The target is the bacterial protein ADP-ribosylation/crystallin J1.

Target sequence: METTRLYRPVGLKEMELIAETGYTEFPPRLDWQPIFYPVTNQQYAEQIAFEWNTVDEFSGFIGIVTAFEVKTAFLEKYEVQNVGDKSHNELWVPSEDLMEFNSNIYNGIELVNVFFTARSFISSNVELKHKLDSFRK

Starting nanobody, numbered sequentially like the target: DVQLQESGGGLVQAGGSLRLSCAASGSLSSANSVGWWRQAPGKEREFVARILNGTLKFLADSVKGRFTISIDSAENTLALQMNRLKPEDTAVYYCFADSGRLYWGQGTQVTVSS

All structures and effects on binding described here are computed predictions, not measurements.

## Trial 1: position 52

With phenylalanine in place of Leu52 in CDR2, the binder is expected to bind less tightly. The leucine packs against the target's Ile48; the ring keeps that contact and also reaches Tyr37. The added contact brings no benefit, perhaps because the larger side chain fits awkwardly.

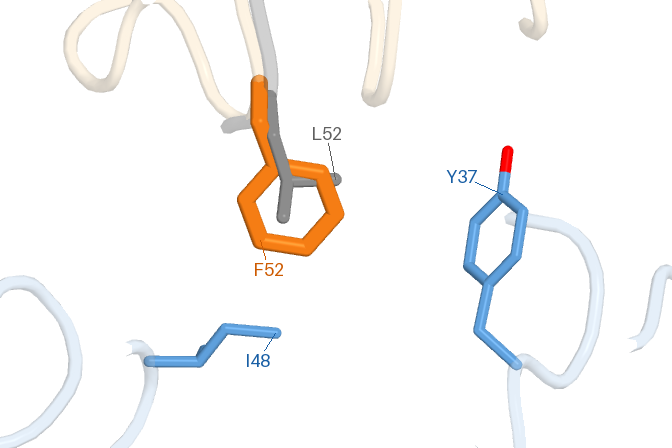
Phenylalanine in place of Leu52, with the old side chain gray, the new one orange, and target Tyr37 and Ile48 blue. In every panel, a dashed line is a polar contact in that particular model; some don't hold up in repeat predictions, and the text doesn't count them.

## Trial 2: position 56

If proline goes in place of Leu56 in CDR2, the parent is predicted to remain by far the better binder. The leucine spans Ile48, Glu51 and Trp52 on a target helix. Proline touches only Trp52, as the binder's Thr55 now also does, and is probably too short to cover this patch.

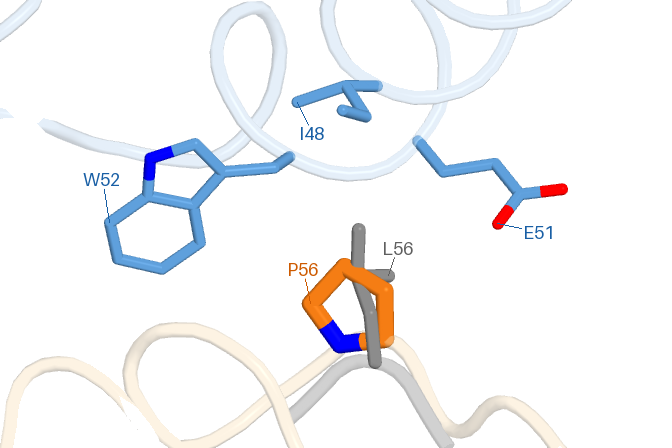
Proline in place of Leu56, beside target Ile48, Glu51 and Trp52.

## Trial 3: positions 58, 96 and 101

Given methionine in place of Phe58, glutamine in place of Phe96 and asparagine in place of Arg101, predicted binding drops sharply. Methionine keeps the packing on the target's Tyr44 and His88 and adds Val83. Position 96 loses a light touch on the target's Trp92, position 101 still grazes Pro34, and the binder's Leu56 leaves Trp52. Removing two aromatic rings may be costly, but the changes cannot be judged separately.

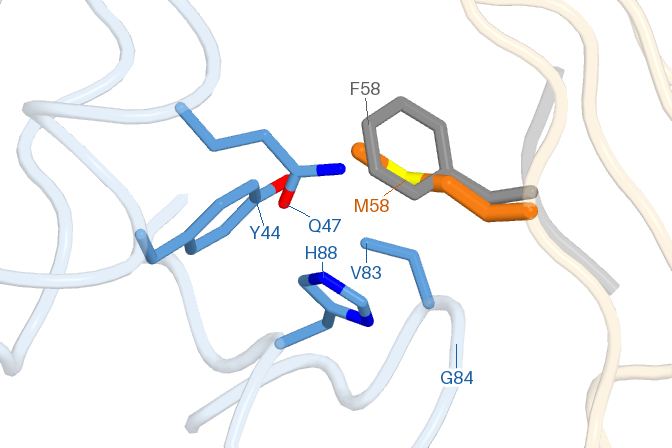
Methionine in place of Phe58, near target Tyr44, Val83 and His88.

## Trial 4: position 56

Tyrosine in place of Leu56 is predicted to be a major impairment. It hydrogen-bonds to the target's Gln47 and Glu51 and still packs on Glu51 and Trp52, to which the binder's Thr55 gains a hydrogen bond. However, binder positions 52 and 56 both lose the target's Ile48. As with proline, giving up this nonpolar contact seems to outweigh the gains.

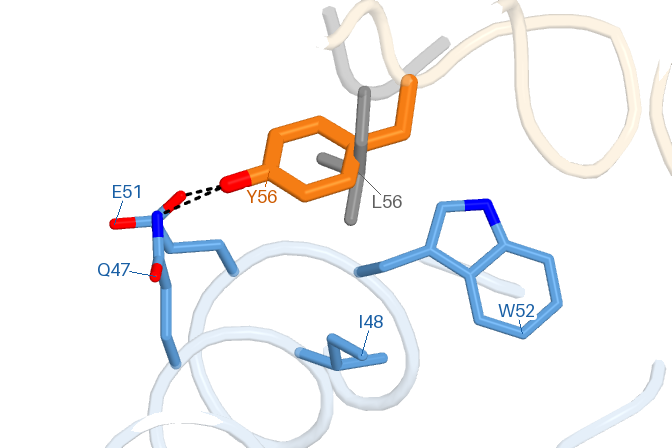
Tyrosine in place of Leu56, with target Gln47, Ile48, Glu51 and Trp52.

## Trial 5: positions 32, 33 and 101

The variant with tyrosine in place of Asn32, isoleucine in place of Ser33 and tyrosine in place of Arg101 is predicted to perform far worse than the parent. In the parent, Asn32 hydrogen-bonds to the backbone of the target's Trp32 and packs on Gln33, while the other two make only glancing contacts. The variant cannot be placed reliably on the target, so crowding by the bulkier CDR1 is only a guess.

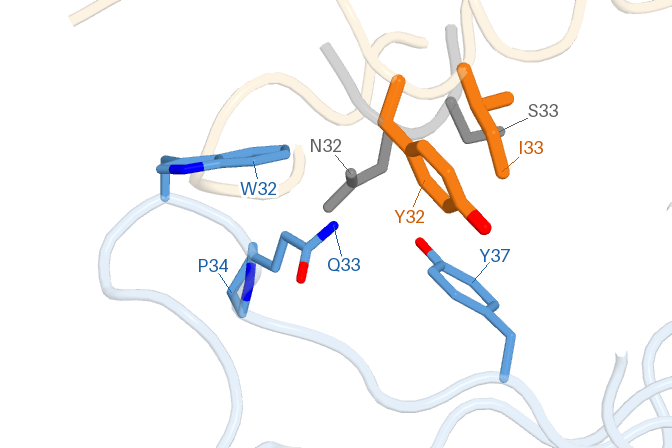
Tyrosine in place of Asn32 and isoleucine in place of Ser33, near target Trp32, Gln33 and Tyr37.

## Trial 6: position 58

Relative to the parent, tyrosine in place of Phe58 weakens the modelled association. Both rings pack on the target's Tyr44 and His88, so the contacts do not explain the loss. The added hydroxyl may be poorly accommodated.

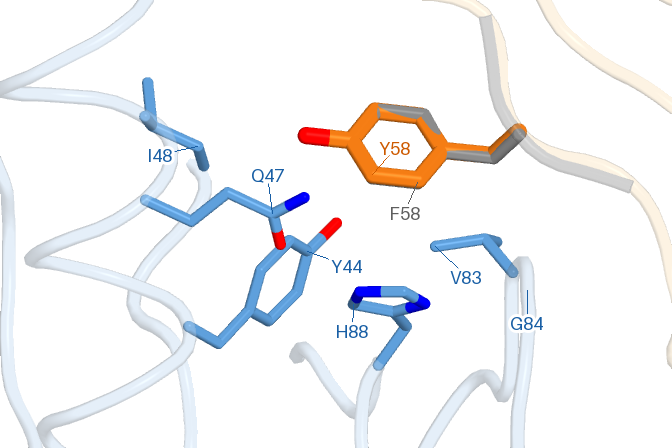
Tyrosine in place of Phe58, beside target Tyr44 and His88.

## Trial 7: positions 58, 98 and 100

With serine in place of both Phe58 and Asp98, and alanine in place of Gly100, the binder is expected to bind much less tightly. Ser58 trades ring packing for a hydrogen bond to the backbone of the target's Val83. Ser98 keeps the hydrogen bond to the target's Tyr37 but leaves Pro34 and Ile35, and Ala100 remains marginal. The binder's Leu52 and Leu56 also lose contacts. New hydrogen bonds from its Asn32 and Arg45 apparently cannot repay so much lost packing.

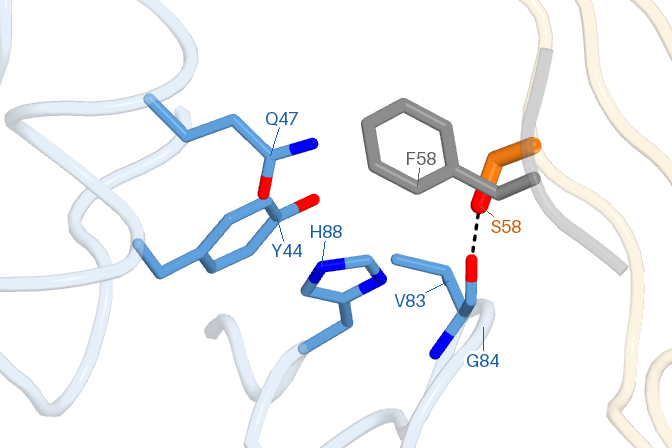
Serine in place of Phe58, near target Tyr44, Val83 and His88.

## Trial 8: position 53

If phenylalanine goes in place of Asn53 in CDR2, the parent is predicted to be outperformed. Both residues pack on the target's Trp52, but an aromatic ring plausibly offers the indole a broader surface than a small amide does. This variant becomes the parent.

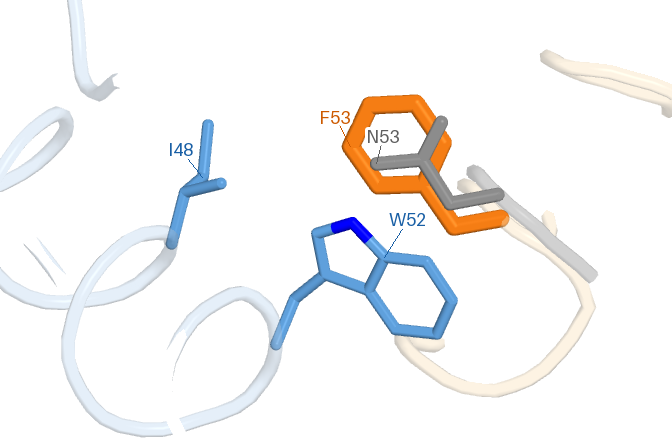
Phenylalanine in place of Asn53, with target Ile48 and Trp52.

## Trial 9: positions 32, 100 and 102

Given glutamate in place of Asn32, arginine in place of Gly100 and proline in place of Leu102, predicted binding rises. Asn32 only brushes the target in the current parent, whereas glutamate forms a salt bridge with the target's Arg29 and packs on Tyr37. Pro102 keeps the target's Ile35 and exchanges Trp92 for Pro34, which the binder's Asp98 now packs on too. Arg100 makes little contact. The charge pair is an attractive explanation, though it is not tested alone. All three changes are carried forward.

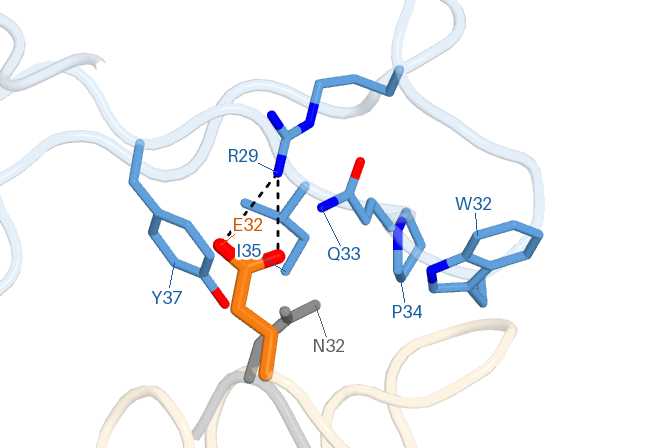
Glutamate in place of Asn32, near target Arg29 and Tyr37.

## Trial 10: positions 50, 53 and 99

Asparagine in place of Arg50, methionine in place of Phe53 and isoleucine in place of Ser99 together amount to a severe predicted impairment. No dependable binding arrangement emerges. In the parent, Arg50 of CDR2 forms a salt bridge with the target's Glu90, hydrogen-bonds to Tyr44 and packs on Val83. Asparagine has neither its reach nor its charge, making this the likeliest of the three causes.

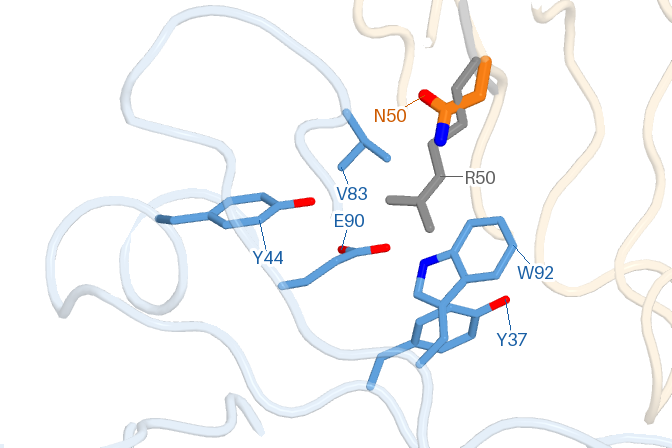
Asparagine in place of Arg50, overlaid on the parent's pose near target Tyr44, Val83 and Glu90.

## Trial 11: positions 50, 52 and 53

The variant with alanine in place of Arg50, valine in place of Leu52 and tyrosine in place of Phe53 is predicted to perform far worse than the parent. The binder sits differently, and Ala50 has no lasting contact. Val52 meets the target's Tyr37 instead of Ile48, while Tyr53 packs on Ile48 and Trp52 and hydrogen-bonds to Arg8. The shift again suggests that Arg50 anchors the binder, although the other changes may contribute.

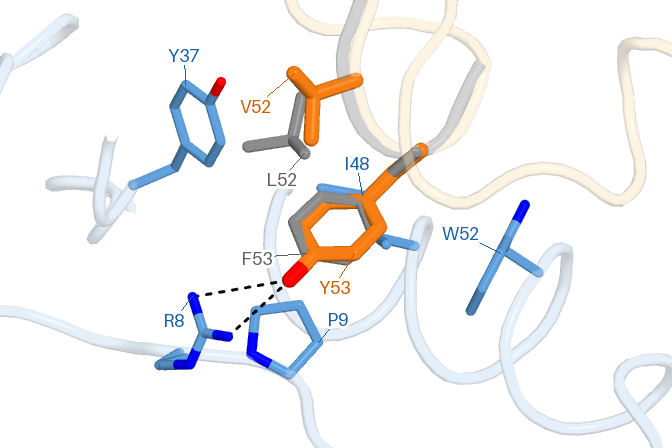
Tyrosine in place of Phe53 and valine in place of Leu52, with the parent overlaid on the new pose near target Arg8, Tyr37, Ile48 and Trp52.

## Trial 12: positions 96, 98 and 99

Relative to the parent, methionine in place of Phe96, tryptophan in place of Asp98 and asparagine in place of Ser99 weaken the modelled association. Phe96 packs on the target's Trp92 in this parent, but methionine only skims it. Trp98 reaches Trp92 and keeps Ile35, at the cost of Pro34 and the hydrogen bond to Tyr37; Asn99 stays peripheral. The binder also loses its Glu32 salt bridge, Arg50 hydrogen bond and Leu52 packing, suggesting that the altered CDR3 unsettles the wider interface.

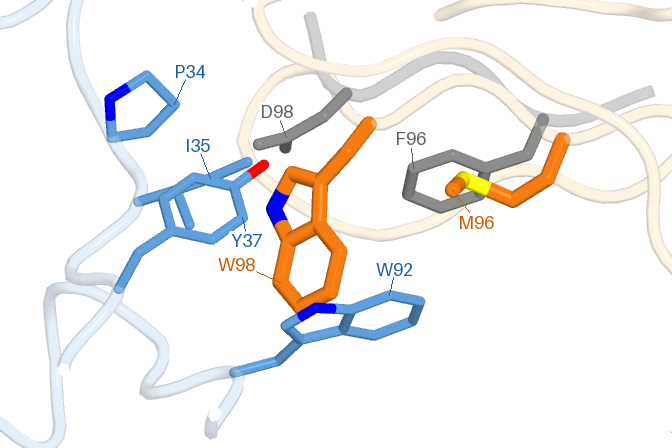
Tryptophan in place of Asp98 and methionine in place of Phe96, near target Ile35, Tyr37 and Trp92.

## Trial 13: position 53

With histidine in place of Phe53, the binder is expected to bind about as tightly. The imidazole also packs on the target's Trp52, and the binder's Asp98 gains packing on Tyr37. A flat ring seems to suffice here, even a more polar one. The parent is retained.

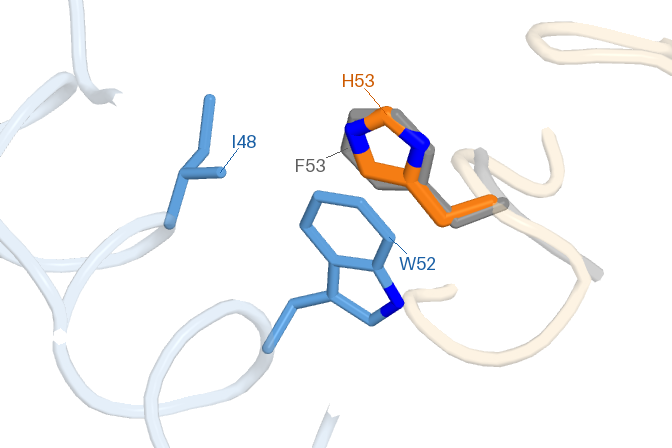
Histidine in place of Phe53, with target Ile48 and Trp52.

## Trial 14: positions 56, 98 and 100

If proline goes in place of Leu56, glutamate in place of Asp98 and lysine in place of Arg100, the parent is predicted to remain much the better binder. Proline again gives up the target's Ile48 and Glu51. Glu98 keeps the hydrogen bond to the target's Tyr37, but both it and the binder's Pro102 lose Pro34; Lys100 stays at the margin. Given trial 2, proline alone could account for the drop.

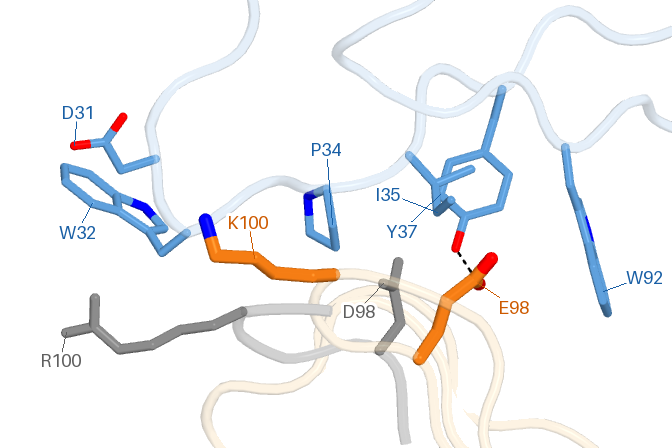
Glutamate in place of Asp98 and lysine in place of Arg100, near target Pro34, Ile35 and Tyr37.

## Trial 15: positions 56, 98 and 99

Given serine in place of Leu56, asparagine in place of Asp98 and aspartate in place of Ser99, predicted binding drops steeply. The complex is too uncertain to read new contacts from. Serine is unlikely to reproduce leucine's packing on the target helix, but the relocated negative charge in CDR3 may also matter.

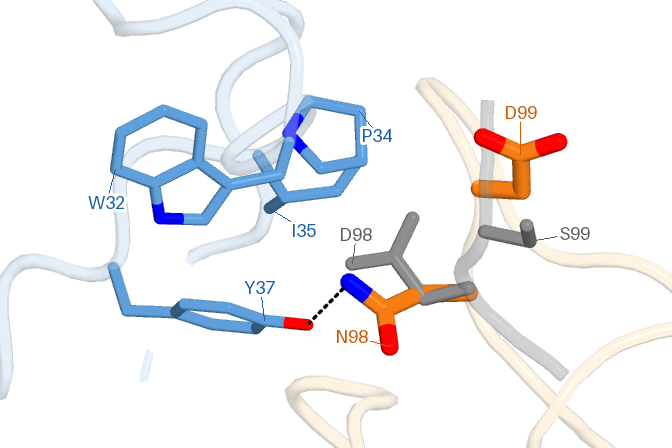
Asparagine in place of Asp98 and aspartate in place of Ser99, near target Trp32, Pro34, Ile35 and Tyr37.

## Trial 16: positions 53, 99 and 101

Histidine in place of Phe53, leucine in place of Ser99 and asparagine in place of Arg101 make a predicted improvement. His53 keeps the packing on the target's Trp52, and the binder's Asp98 gains Tyr37 while losing Ile35. Leu99 and Asn101, like their predecessors, only graze the target loop around Pro34. Histidine alone makes little difference, so the gain presumably involves one or both CDR3 changes, though the contacts do not show how. All three are kept.

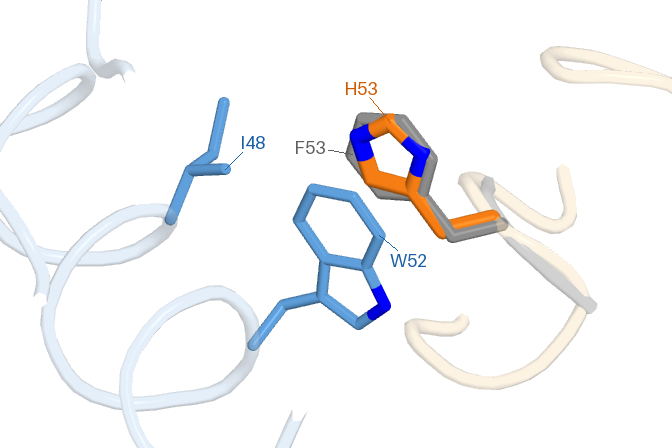
Histidine in place of Phe53, near target Ile48 and Trp52.

## The resulting design

The last variant is the best overall, with a confidently modelled interface and far better predicted binding than the starting nanobody. It carries Glu32, His53, Leu99, Arg100, Asn101 and Pro102.

Final sequence: DVQLQESGGGLVQAGGSLRLSCAASGSLSSAESVGWWRQAPGKEREFVARILHGTLKFLADSVKGRFTISIDSAENTLALQMNRLKPEDTAVYYCFADLRNPYWGQGTQVTVSS

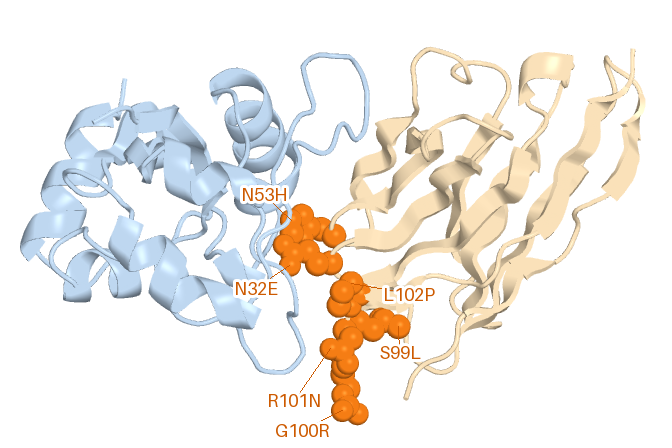
The final complex, with the target pale blue, the binder pale orange and the changed side chains as orange spheres.

## What the target asks of a binder

Along the target's helix, the predictions favor close, largely nonpolar packing from CDR2: Leu52 on Ile48, Leu56 across Ile48, Glu51 and Trp52, phenylalanine or histidine at 53 against Trp52, and Phe58 against Tyr44 and the nearby His88.

They also favor specific charged residues, although these are only changed in combination: binder Arg50 paired with target Glu90, Glu32 with Arg29, and Asp98 hydrogen-bonded to Tyr37. The binder's Pro102 covers the target's Pro34 and Ile35, and its Trp37, Phe96 and Trp104 pack on Trp92. Framework Phe47 and Asp61, never varied, meet the target loop from Asn82 to Asp85. Binder positions 99 to 101 touch only lightly and have room for variation.

The predictions argue against replacing Arg50 or Leu56, enlarging Leu52, adding a hydroxyl to Phe58, and trading established packing for extra hydrogen bonds.